# Shaping a nanobody against ribosomal RNA large subunit methyltransferase H

The surface this nanobody covers is a patch of helices and adjoining loops on ribosomal RNA large subunit methyltransferase H from Candidatus Uhrbacteria. Every structure and binding outcome here is computed, and none is measured.

Target sequence: MYRFNIVTVGGIKNGPLAELVSHYRKLLRPFAKVDVVEVKEVRRTAKDAFSILLTEHGKEYFTGDFAEQISAWSEHETRTIEFVVAGPFGVDKTVEKNFDATLSLSKFTFPHDVATTLLYEQLYRAMTILAGKTYHY

Starting nanobody: EVQLVESGGGLVQPGGSLRLSCAASGFTFSLSLESWVRQAPGKGLEWVSYIIPAFGFTNYADSVKGRFTISRDNSKNTLYLQMNSLRAEDTASYYCARVEFAHPGEAVWGQGTLVTVSS

The two are predicted to dock like this:
């Protein structure tokens, strides 16, 4: 079972995006334990996790490559992956260097509430792909 | 295939108003985000506002809250940005963009329309 920490600066206000996030958390339950952490400033929160900064200029992955990368970052389900969602202005290089990797979901600039929602959707897609690959291997 | 065409940019004095339009064609039903993004001369992209058409849900960058209003005419498949109380720092190329949630790396962009706020 995968373990994900989702770290945001501020929460998602009630409405359609909060409902979508709740839906994806439910869909993820067979594949992963998901913990949500709200922080006042962008920082990593778990000492033993692989901590990834989401930023618009981070590394992009094609869908299948992203699923394989999730498996690798988790060390095949033995390590927590932490996703820290930066705001639309990103962070400076000194803060960015505190993270183990950077990730971009798109070259399109997203506010944090949309970026968080898209992250959940992409994690669910990655989990379904990995489940499919298990059947073939 | 979705195509986006912006219009309504131009030269305006500080305190003035403009309405930008973004005509869309070729889209299919999907959960999507429609957005206005701007780029000031020599600067990076800055998100301005979005709407999620399926819900009519809108949001704004703090820099434009209370001055800008995003709206959509579903019968014309057109996105609008009403810009009031314009300031010099609003000078930028304004782009509309559409992203399907299932395929976030496949954003569709318009060509941009230039807004210049100057005395």
């Amino acid at each position: 079972m995968y373990r994900f920490n989702i770290v945001t600066v501020g929460g998602i206000k009630n409405g359609p995006l909060a409902e979508l996030v709740s839906h994806y958390r439910k869909l993820l339950r067979p594949f992963a334990k998901v913990d949500v952490v709200e922080v006042k400033e962008v920082r990593r929160t778990a000492k033993d996790a692989f901590s990834i900064l989401l930023t618009e200029h981070g590394k992009e992955y094609f869908t299948g490559d992203f699923a394989e990368q999730i498996s690798a970052w988790s060390e095949h389900e033995t390590r927590t992956i932490e996703f820290v969602v930066a705001g639309p202005f990103g962070v400076d290089k000194t803060v960015e260097k505190n993270f183990d990797a950077t990730l971009s979901l798109s070259k399109f600039t997203f506010p944090h509430d949309v970026a968080t929602t898209l992250l959940y959707e992409q994690l669910y897609r990655a989990m379904t792909i990995l489940a499919g690959k298990t059947y073939h291997y | 295939e979705v195509q986006l065409v912006e219009s309504g940019g131009g030269l305006v004095q500080p305190g003035g108003s403009l309405r930008l339009s973004c005509a869309a064609s070729g889209f299919t039903f999907s959960l999507s985000l429609e957005s206005w993004v701007r780029q000031a001369p020599g600067k990076g992209l800055e998100w301005v506002s979005y709407i999620i058409p399926a819900f009519g849900f809108t949001n704004y960058a703090d820099s434009v809250k209370g001055r800008f209003t995003i709206s959509r005419d579903n019968s014309k498949n057109t996105l609008y940005l009403q810009m009031n109380s314009l300031r010099a720092e609003d000078t930028a190329s304004y782009y509309c963009a559409r992203v399907e949630f299932a395929h976030p790396g496949e954003a569709v962009w318009g060509q941009g329309t230039l807004v210049t706020v100057s005395s």

Numbering runs sequentially along each chain, without an antibody scheme. Each trial alters the parent sequence, meaning the best design so far. CDR1, CDR2 and CDR3 are the nanobody's variable loops.

## The face over target F108 to V114

Problem 1. Binder L33 in CDR1 rests against target F108, F110 and V114, while G105 in CDR3 grazes target L105 and S106. What do L33G and G105F do?

Solution. The variant ranks far lower, and the parent sequence stays. No reliable pose emerges. Glycine probably leaves a gap in the nonpolar packing, though the bulky phenylalanine may also contribute.

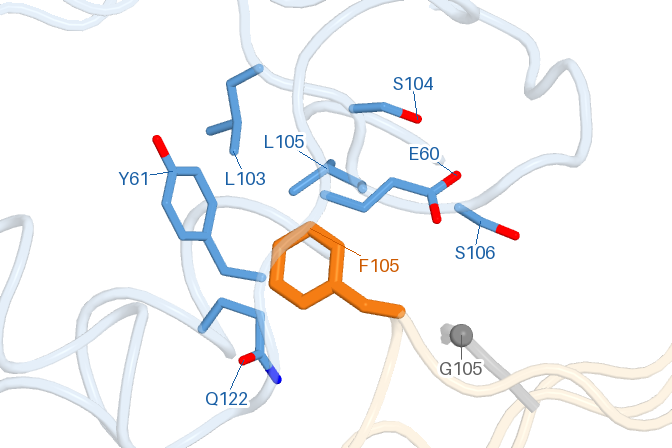
G105F near target E60, Y61, L105 and S106, with the old side chain gray, the new one orange and target residues blue. Here and below, any dashes link polar atoms that lie close in one sampled model; a bond that most other predictions lack is treated as absent in the text.

Problem 2. Binder N59 in CDR2 brushes target K13 and D113, and F101 in CDR3 lies against target L17, T117 and L118. How do N59S and F101Y fare?

Solution. They underperform in silico and are dropped. The binder cannot be placed with confidence, so contacts do not show which change is responsible.

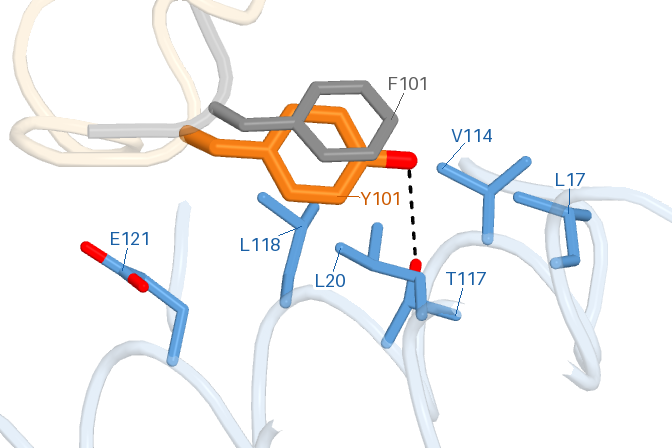
F101Y beside target L17, T117, L118 and E121.

Problem 3. Binder S35 in CDR1 touches target F108. Y50 in CDR2 meets target P111 and V114 and hydrogen-bonds to D113. What follows from S35V and Y50F?

Solution. Predicted affinity is lower, so neither is kept. The pose is uncertain, but phenylalanine lacks the hydroxyl for that hydrogen bond, and branched valine might crowd target F108.

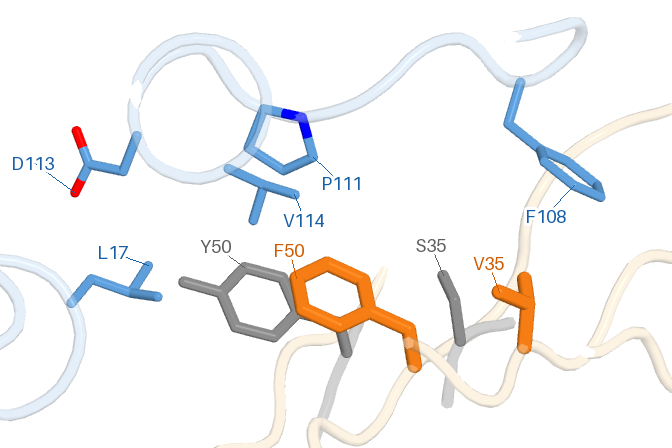
Y50F and S35V with target F108, P111, D113 and V114.

Problem 4. Binder L31 in CDR1 contacts target L20, and F57 in CDR2 contacts target P16. What happens with L31I and F57V?

Solution. The modelled interaction gets weaker, and the parent sequence stands. There is no dependable pose to inspect. Valine may be too short to replace the ring, or isoleucine's branching may fit less well.

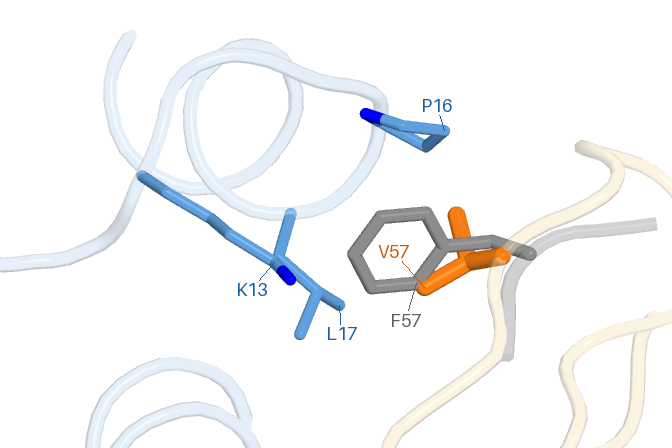
F57V, laid onto the earlier design's pose, near target K13, P16 and L17.

Problem 5. Binder L33 covers target F108, F110 and V114. P104 in CDR3 sits against target L118 and Q122, with a backbone hydrogen bond to S106. How do L33S and P104L compare with the parent sequence?

Solution. The pair is predicted to be very damaging and is discarded. With no trustworthy pose, the reasons are tentative: serine puts a polar group against nonpolar side chains, and losing proline may loosen CDR3.

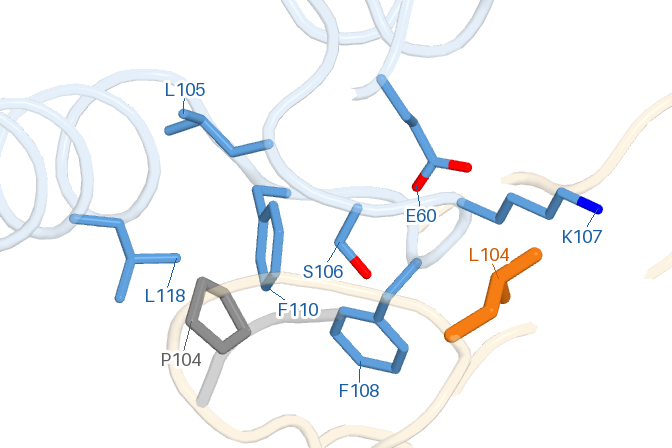
P104L, superimposed on the earlier design's pose, near target L105, S106 and L118.

## CDR2 and CDR3 on either side of the patch

Problem 6. Binder F57 leans on target P16, and N59 only just reaches target K13 and D113. What is the effect of F57Y and N59L?

Solution. This design ranks higher and becomes the parent sequence. Y57 lies against target L17 and V114, and L59 against target P111. Binder Y50 trades its hydrogen bond to target D113 for one to the T109 backbone, and the binder's F101 backbone bonds to target Q122. Framework residues V37 and W47 lose contact with target F108 and P111, respectively. Better nonpolar coverage by CDR2 plausibly helps, though neither change can take sole credit.

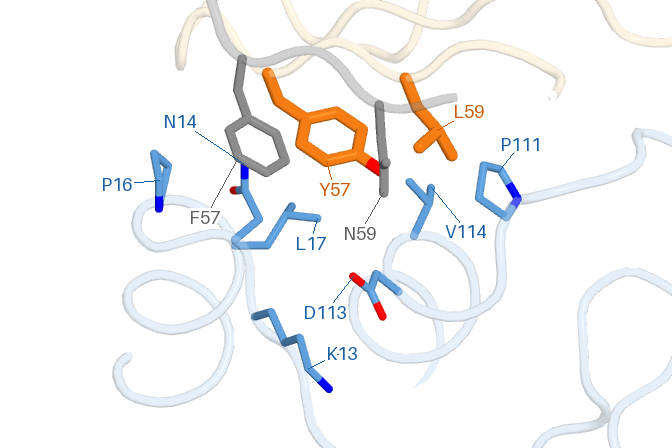
F57Y and N59L among target P16, L17, P111, D113 and V114.

Problem 7. Binder P104 now contacts target L105, L118 and Q122 and still bonds to S106. Neighboring G105 skims target L105 and S106. What comes of P104Q and G105Q?

Solution. Predicted affinity is far lower, and both are dropped. No reliable pose is found. Proline restricts the backbone and glycine permits unusual turns, so replacing both may alter the loop's shape.

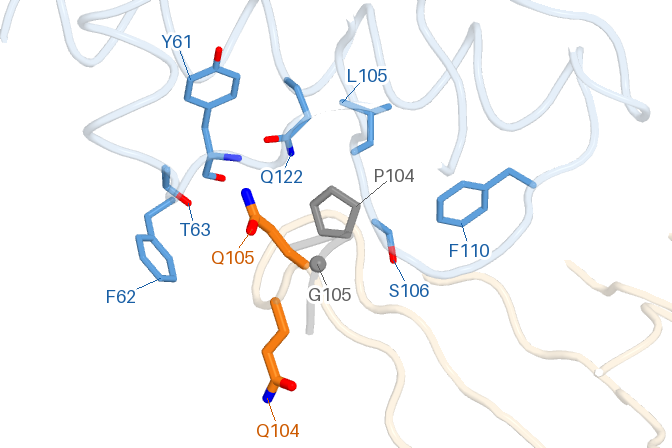
P104Q and G105Q, laid onto the earlier design's pose, near target F62, L105, S106 and Q122.

Problem 8. Binder F55 in CDR2 rests on target P16 and L20, while binder V108 in CDR3 has no consistent target contact. Where do F55L and V108I rank?

Solution. Together they outperform the parent sequence in silico and are carried forward. L55 only grazes target P16, L17 and L20, I108 makes no lasting contact, and binder Y57 gains contact with target D113. These contacts do not readily explain the gain.

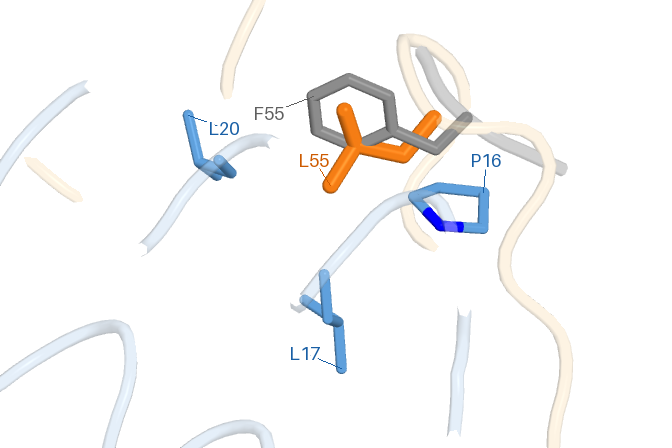
F55L beside target P16, L17 and L20.

Problem 9. Binder S32 in CDR1 has no stable contact with the target, and G105 shares a backbone-to-backbone hydrogen bond with target L105. What do S32F and G105H do?

Solution. The modelled interaction gets stronger, giving a new parent sequence. H105 lies against target E60, F62 and L105, and hydrogen-bonds to E60 and the backbones of Y61 and L105. Binder L55 settles onto target P16, while A102 loses a backbone bond to target Q122. Histidine's polar ring seems suited to this mixed surface, although F32, still without steady contact, could help indirectly.

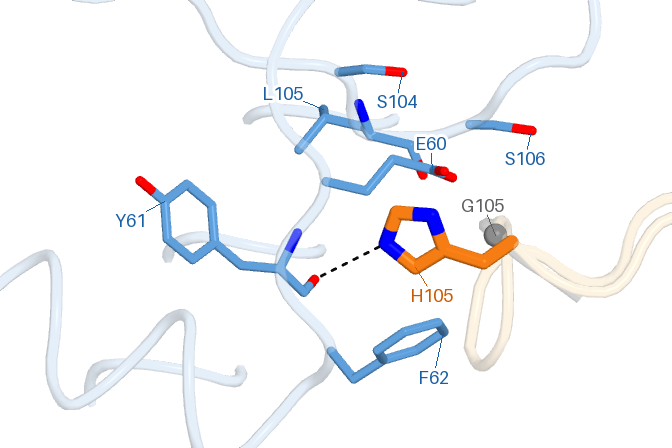
G105H with target E60, Y61, F62 and L105.

## Along the target's helices

Problem 10. Binder F29 in CDR1 makes no persistent target contact, and L55 touches target P16. How does the design respond to F29S and L55V?

Solution. The changes are predicted to be advantageous and join the parent sequence. V55 meets target P16 and L20, while S29 gains no steady contact. Binder L31 now reaches target Y24, and I52 reaches target V114. Compact valine may let nearby side chains settle closer, but its effect is not separated from that of F29S.

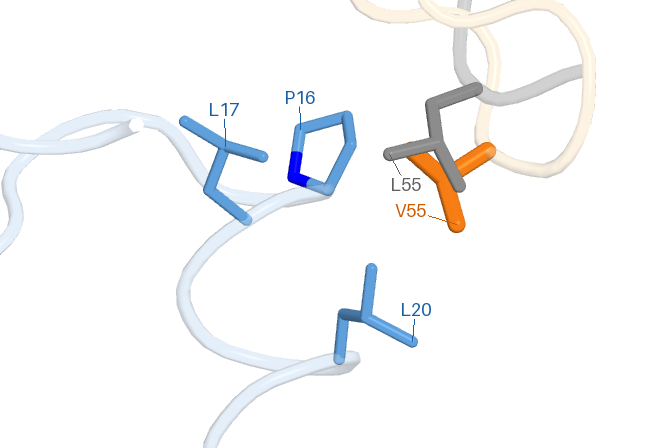
L55V next to target P16, L17 and L20.

Problem 11. Binder Y57 contacts target N14, L17 and V114. F101 lies against target T117, L118 and E121, with a backbone bond to Q122. What results from Y57T and F101Y?

Solution. The variant ranks far lower and is set aside. T57 hydrogen-bonds to target N14 and touches P16 and L17, but misses V114. Y101 keeps the old contacts and adds a hydrogen bond to target T117. Binder L31, L33 and I52 lose target Y24, F108 and V114, respectively. The new hydrogen bonds apparently cannot repay the lost packing.

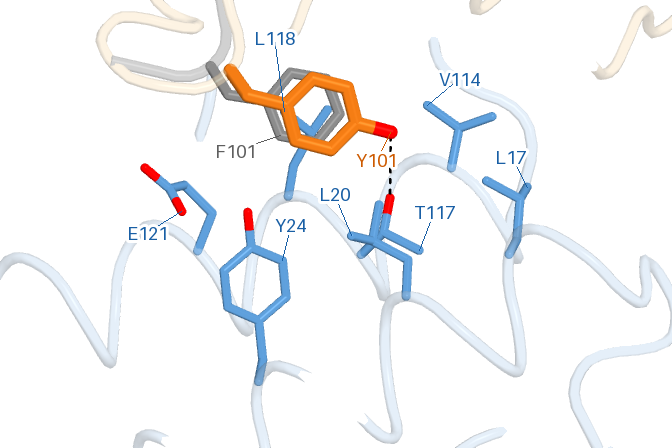
F101Y amid target Y24, V114, T117, L118 and E121.

Problem 12. Binder L33 spans target F108, F110 and V114, and F101 still meets target T117, L118, E121 and Q122. What if F101Y is paired with L33V?

Solution. The pair is predicted to be tolerated, ranking about level, and the parent sequence stays. V33 retains only target F110, which binder Y50 now also touches. Y101 again adds a bond to target T117. This points toward Y57T as the main liability in the previous trial, though F101Y is not tested alone.

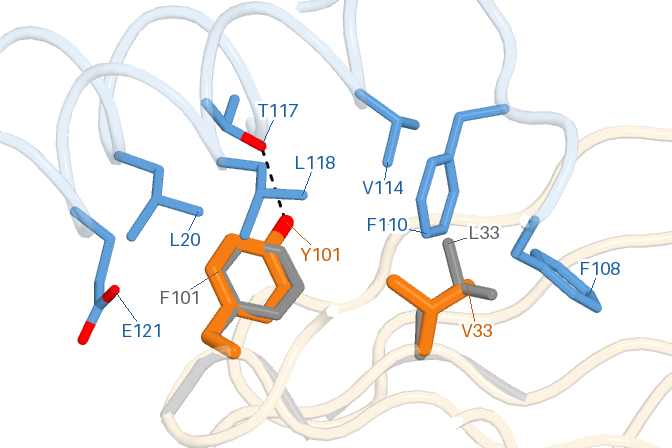
F101Y and L33V with target F108, F110, V114, T117 and L118.

Problem 13. Binder I52 in CDR2 touches target V114, and the F101 ring covers target T117, L118 and E121. How do I52L and F101L perform?

Solution. Predicted affinity is lower, so neither is adopted. L52 merely brushes target L17. L101 keeps target L118 and the backbone bond to Q122 but loses T117 and E121, and binder W47 loses its contact with target F108. Both changes preserve nonpolar character, so shape and reach probably matter.

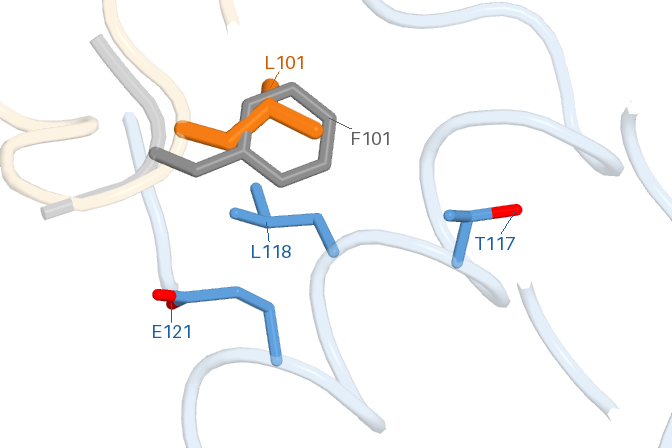
F101L facing target T117, L118 and E121.

## CDR3 and the loops around target E60 and L105

Problem 14. Binder S30 in CDR1 grazes target Y137. P104 nestles against target L105, L118 and Q122 and bonds to S106. What do S30L and P104T bring?

Solution. They underperform in silico and are left behind. L30 has no steady contact. T104 keeps most of proline's contacts, exchanging packing against target L105 for a hydrogen bond to its backbone. Binder Y57 gains a bond to target D113, but L31 and F101 lose target Y24 and T117, respectively. A less rigid CDR3 may shift the binder's seating.

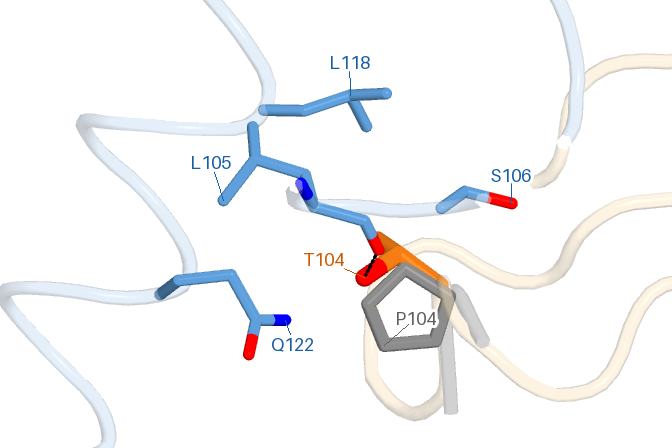
P104T beside target L105, S106, L118 and Q122.

Problem 15. Binder A102 in CDR3 lightly touches target E121, Q122, R125 and Y137, while H105 engages target E60, Y61, F62 and L105. What is the outcome of A102R and H105T?

Solution. The modelled interaction is essentially unchanged, and the parent sequence is retained. T105 keeps only packing against target E60, and the R102 backbone bonds to target T63. Binder Y57 trades target N14 for P16. Either the new contacts compensate, or histidine's bonds contribute less than they appear to.

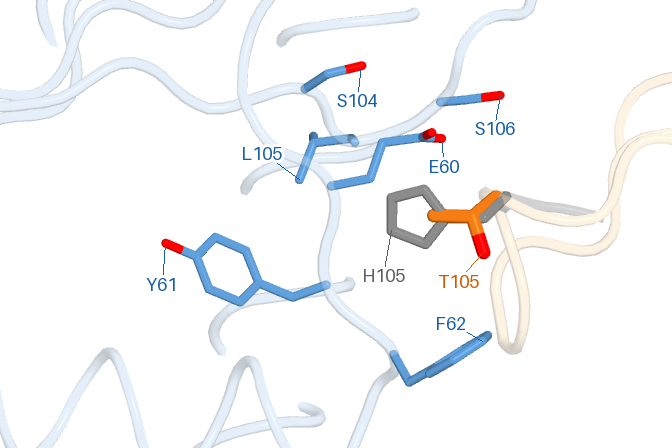
H105T near target E60, Y61, F62 and L105.

Problem 16. Binder P104 meets target L105, S106, L118 and Q122, and H105 meets target E60 to F62 and L105. What happens with P104Y and H105V?

Solution. The modelled interaction gets much weaker, and both are rejected. Y104 lies against target F62, T63, F66 and Q122, giving up L105, L118 and the S106 bond. V105 only skims target S106. Binder Y57 bonds to target D113 and A102 reaches target Y137, but L31 and F101 again lose target Y24 and T117. The large ring probably displaces the loop.

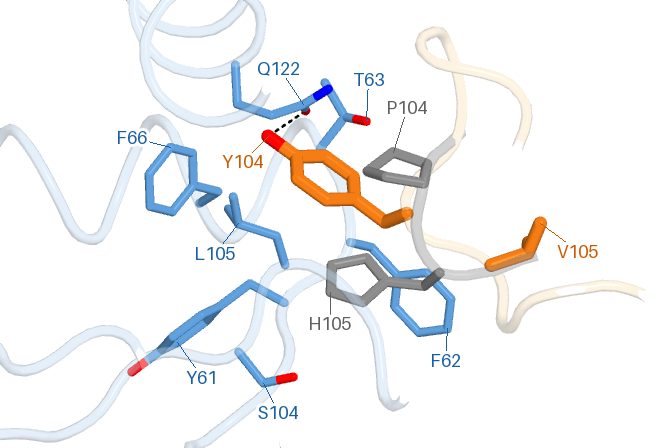
H105V and P104Y with target F62, T63, F66, L105 and Q122.

## The whole interface

The best design comes from trial 10 and carries F29S, S32F, F55V, F57Y, N59L, G105H and V108I. It ranks far higher than the start, and its interface is confidently predicted.

Final nanobody: EVQLVESGGGLVQPGGSLRLSCAASGFTSSLFLESWVRQAPGKGLEWVSYIIPAVGYTLYADSVKGRFTISRDNSKNTLYLQMNSLRAEDTASYYCARVEFAHPHEAIWGQGTLVTVSS

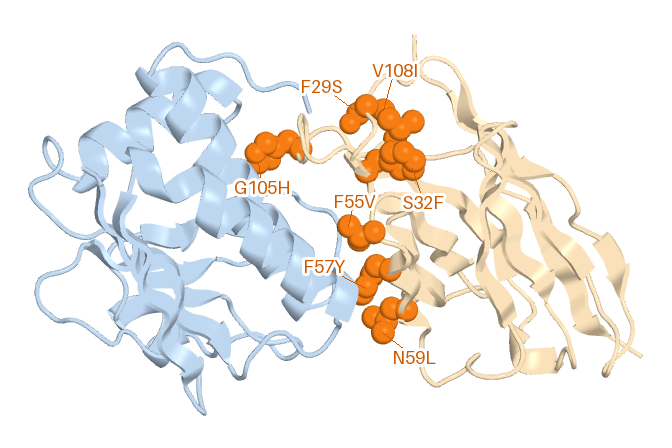
The final complex, with the target pale blue, the binder pale orange and side chains that differ from the start as orange spheres.

The predictions favor broad nonpolar cover over target F108, F110, P111 and V114, supplied by binder L33, S35, W47, Y50, I52, L59, A97, V99, A107 and W109. Toward target P16, L17 and L20, they favor a compact aliphatic side chain at binder position 55 and an aromatic one at 57. In CDR3 they favor a ring at 101 and proline at 104. Histidine at binder position 105 suits the target E60 loop, although threonine is tolerated alongside A102R.

Because the changes come in pairs, single-position advice remains an inference. The predictions argue against glycine or serine at binder position 33, small side chains at 57, and the pairs S35V with Y50F and I52L with F101L. Most consistently, they favor keeping binder P104, since every variant that replaces it ranks lower.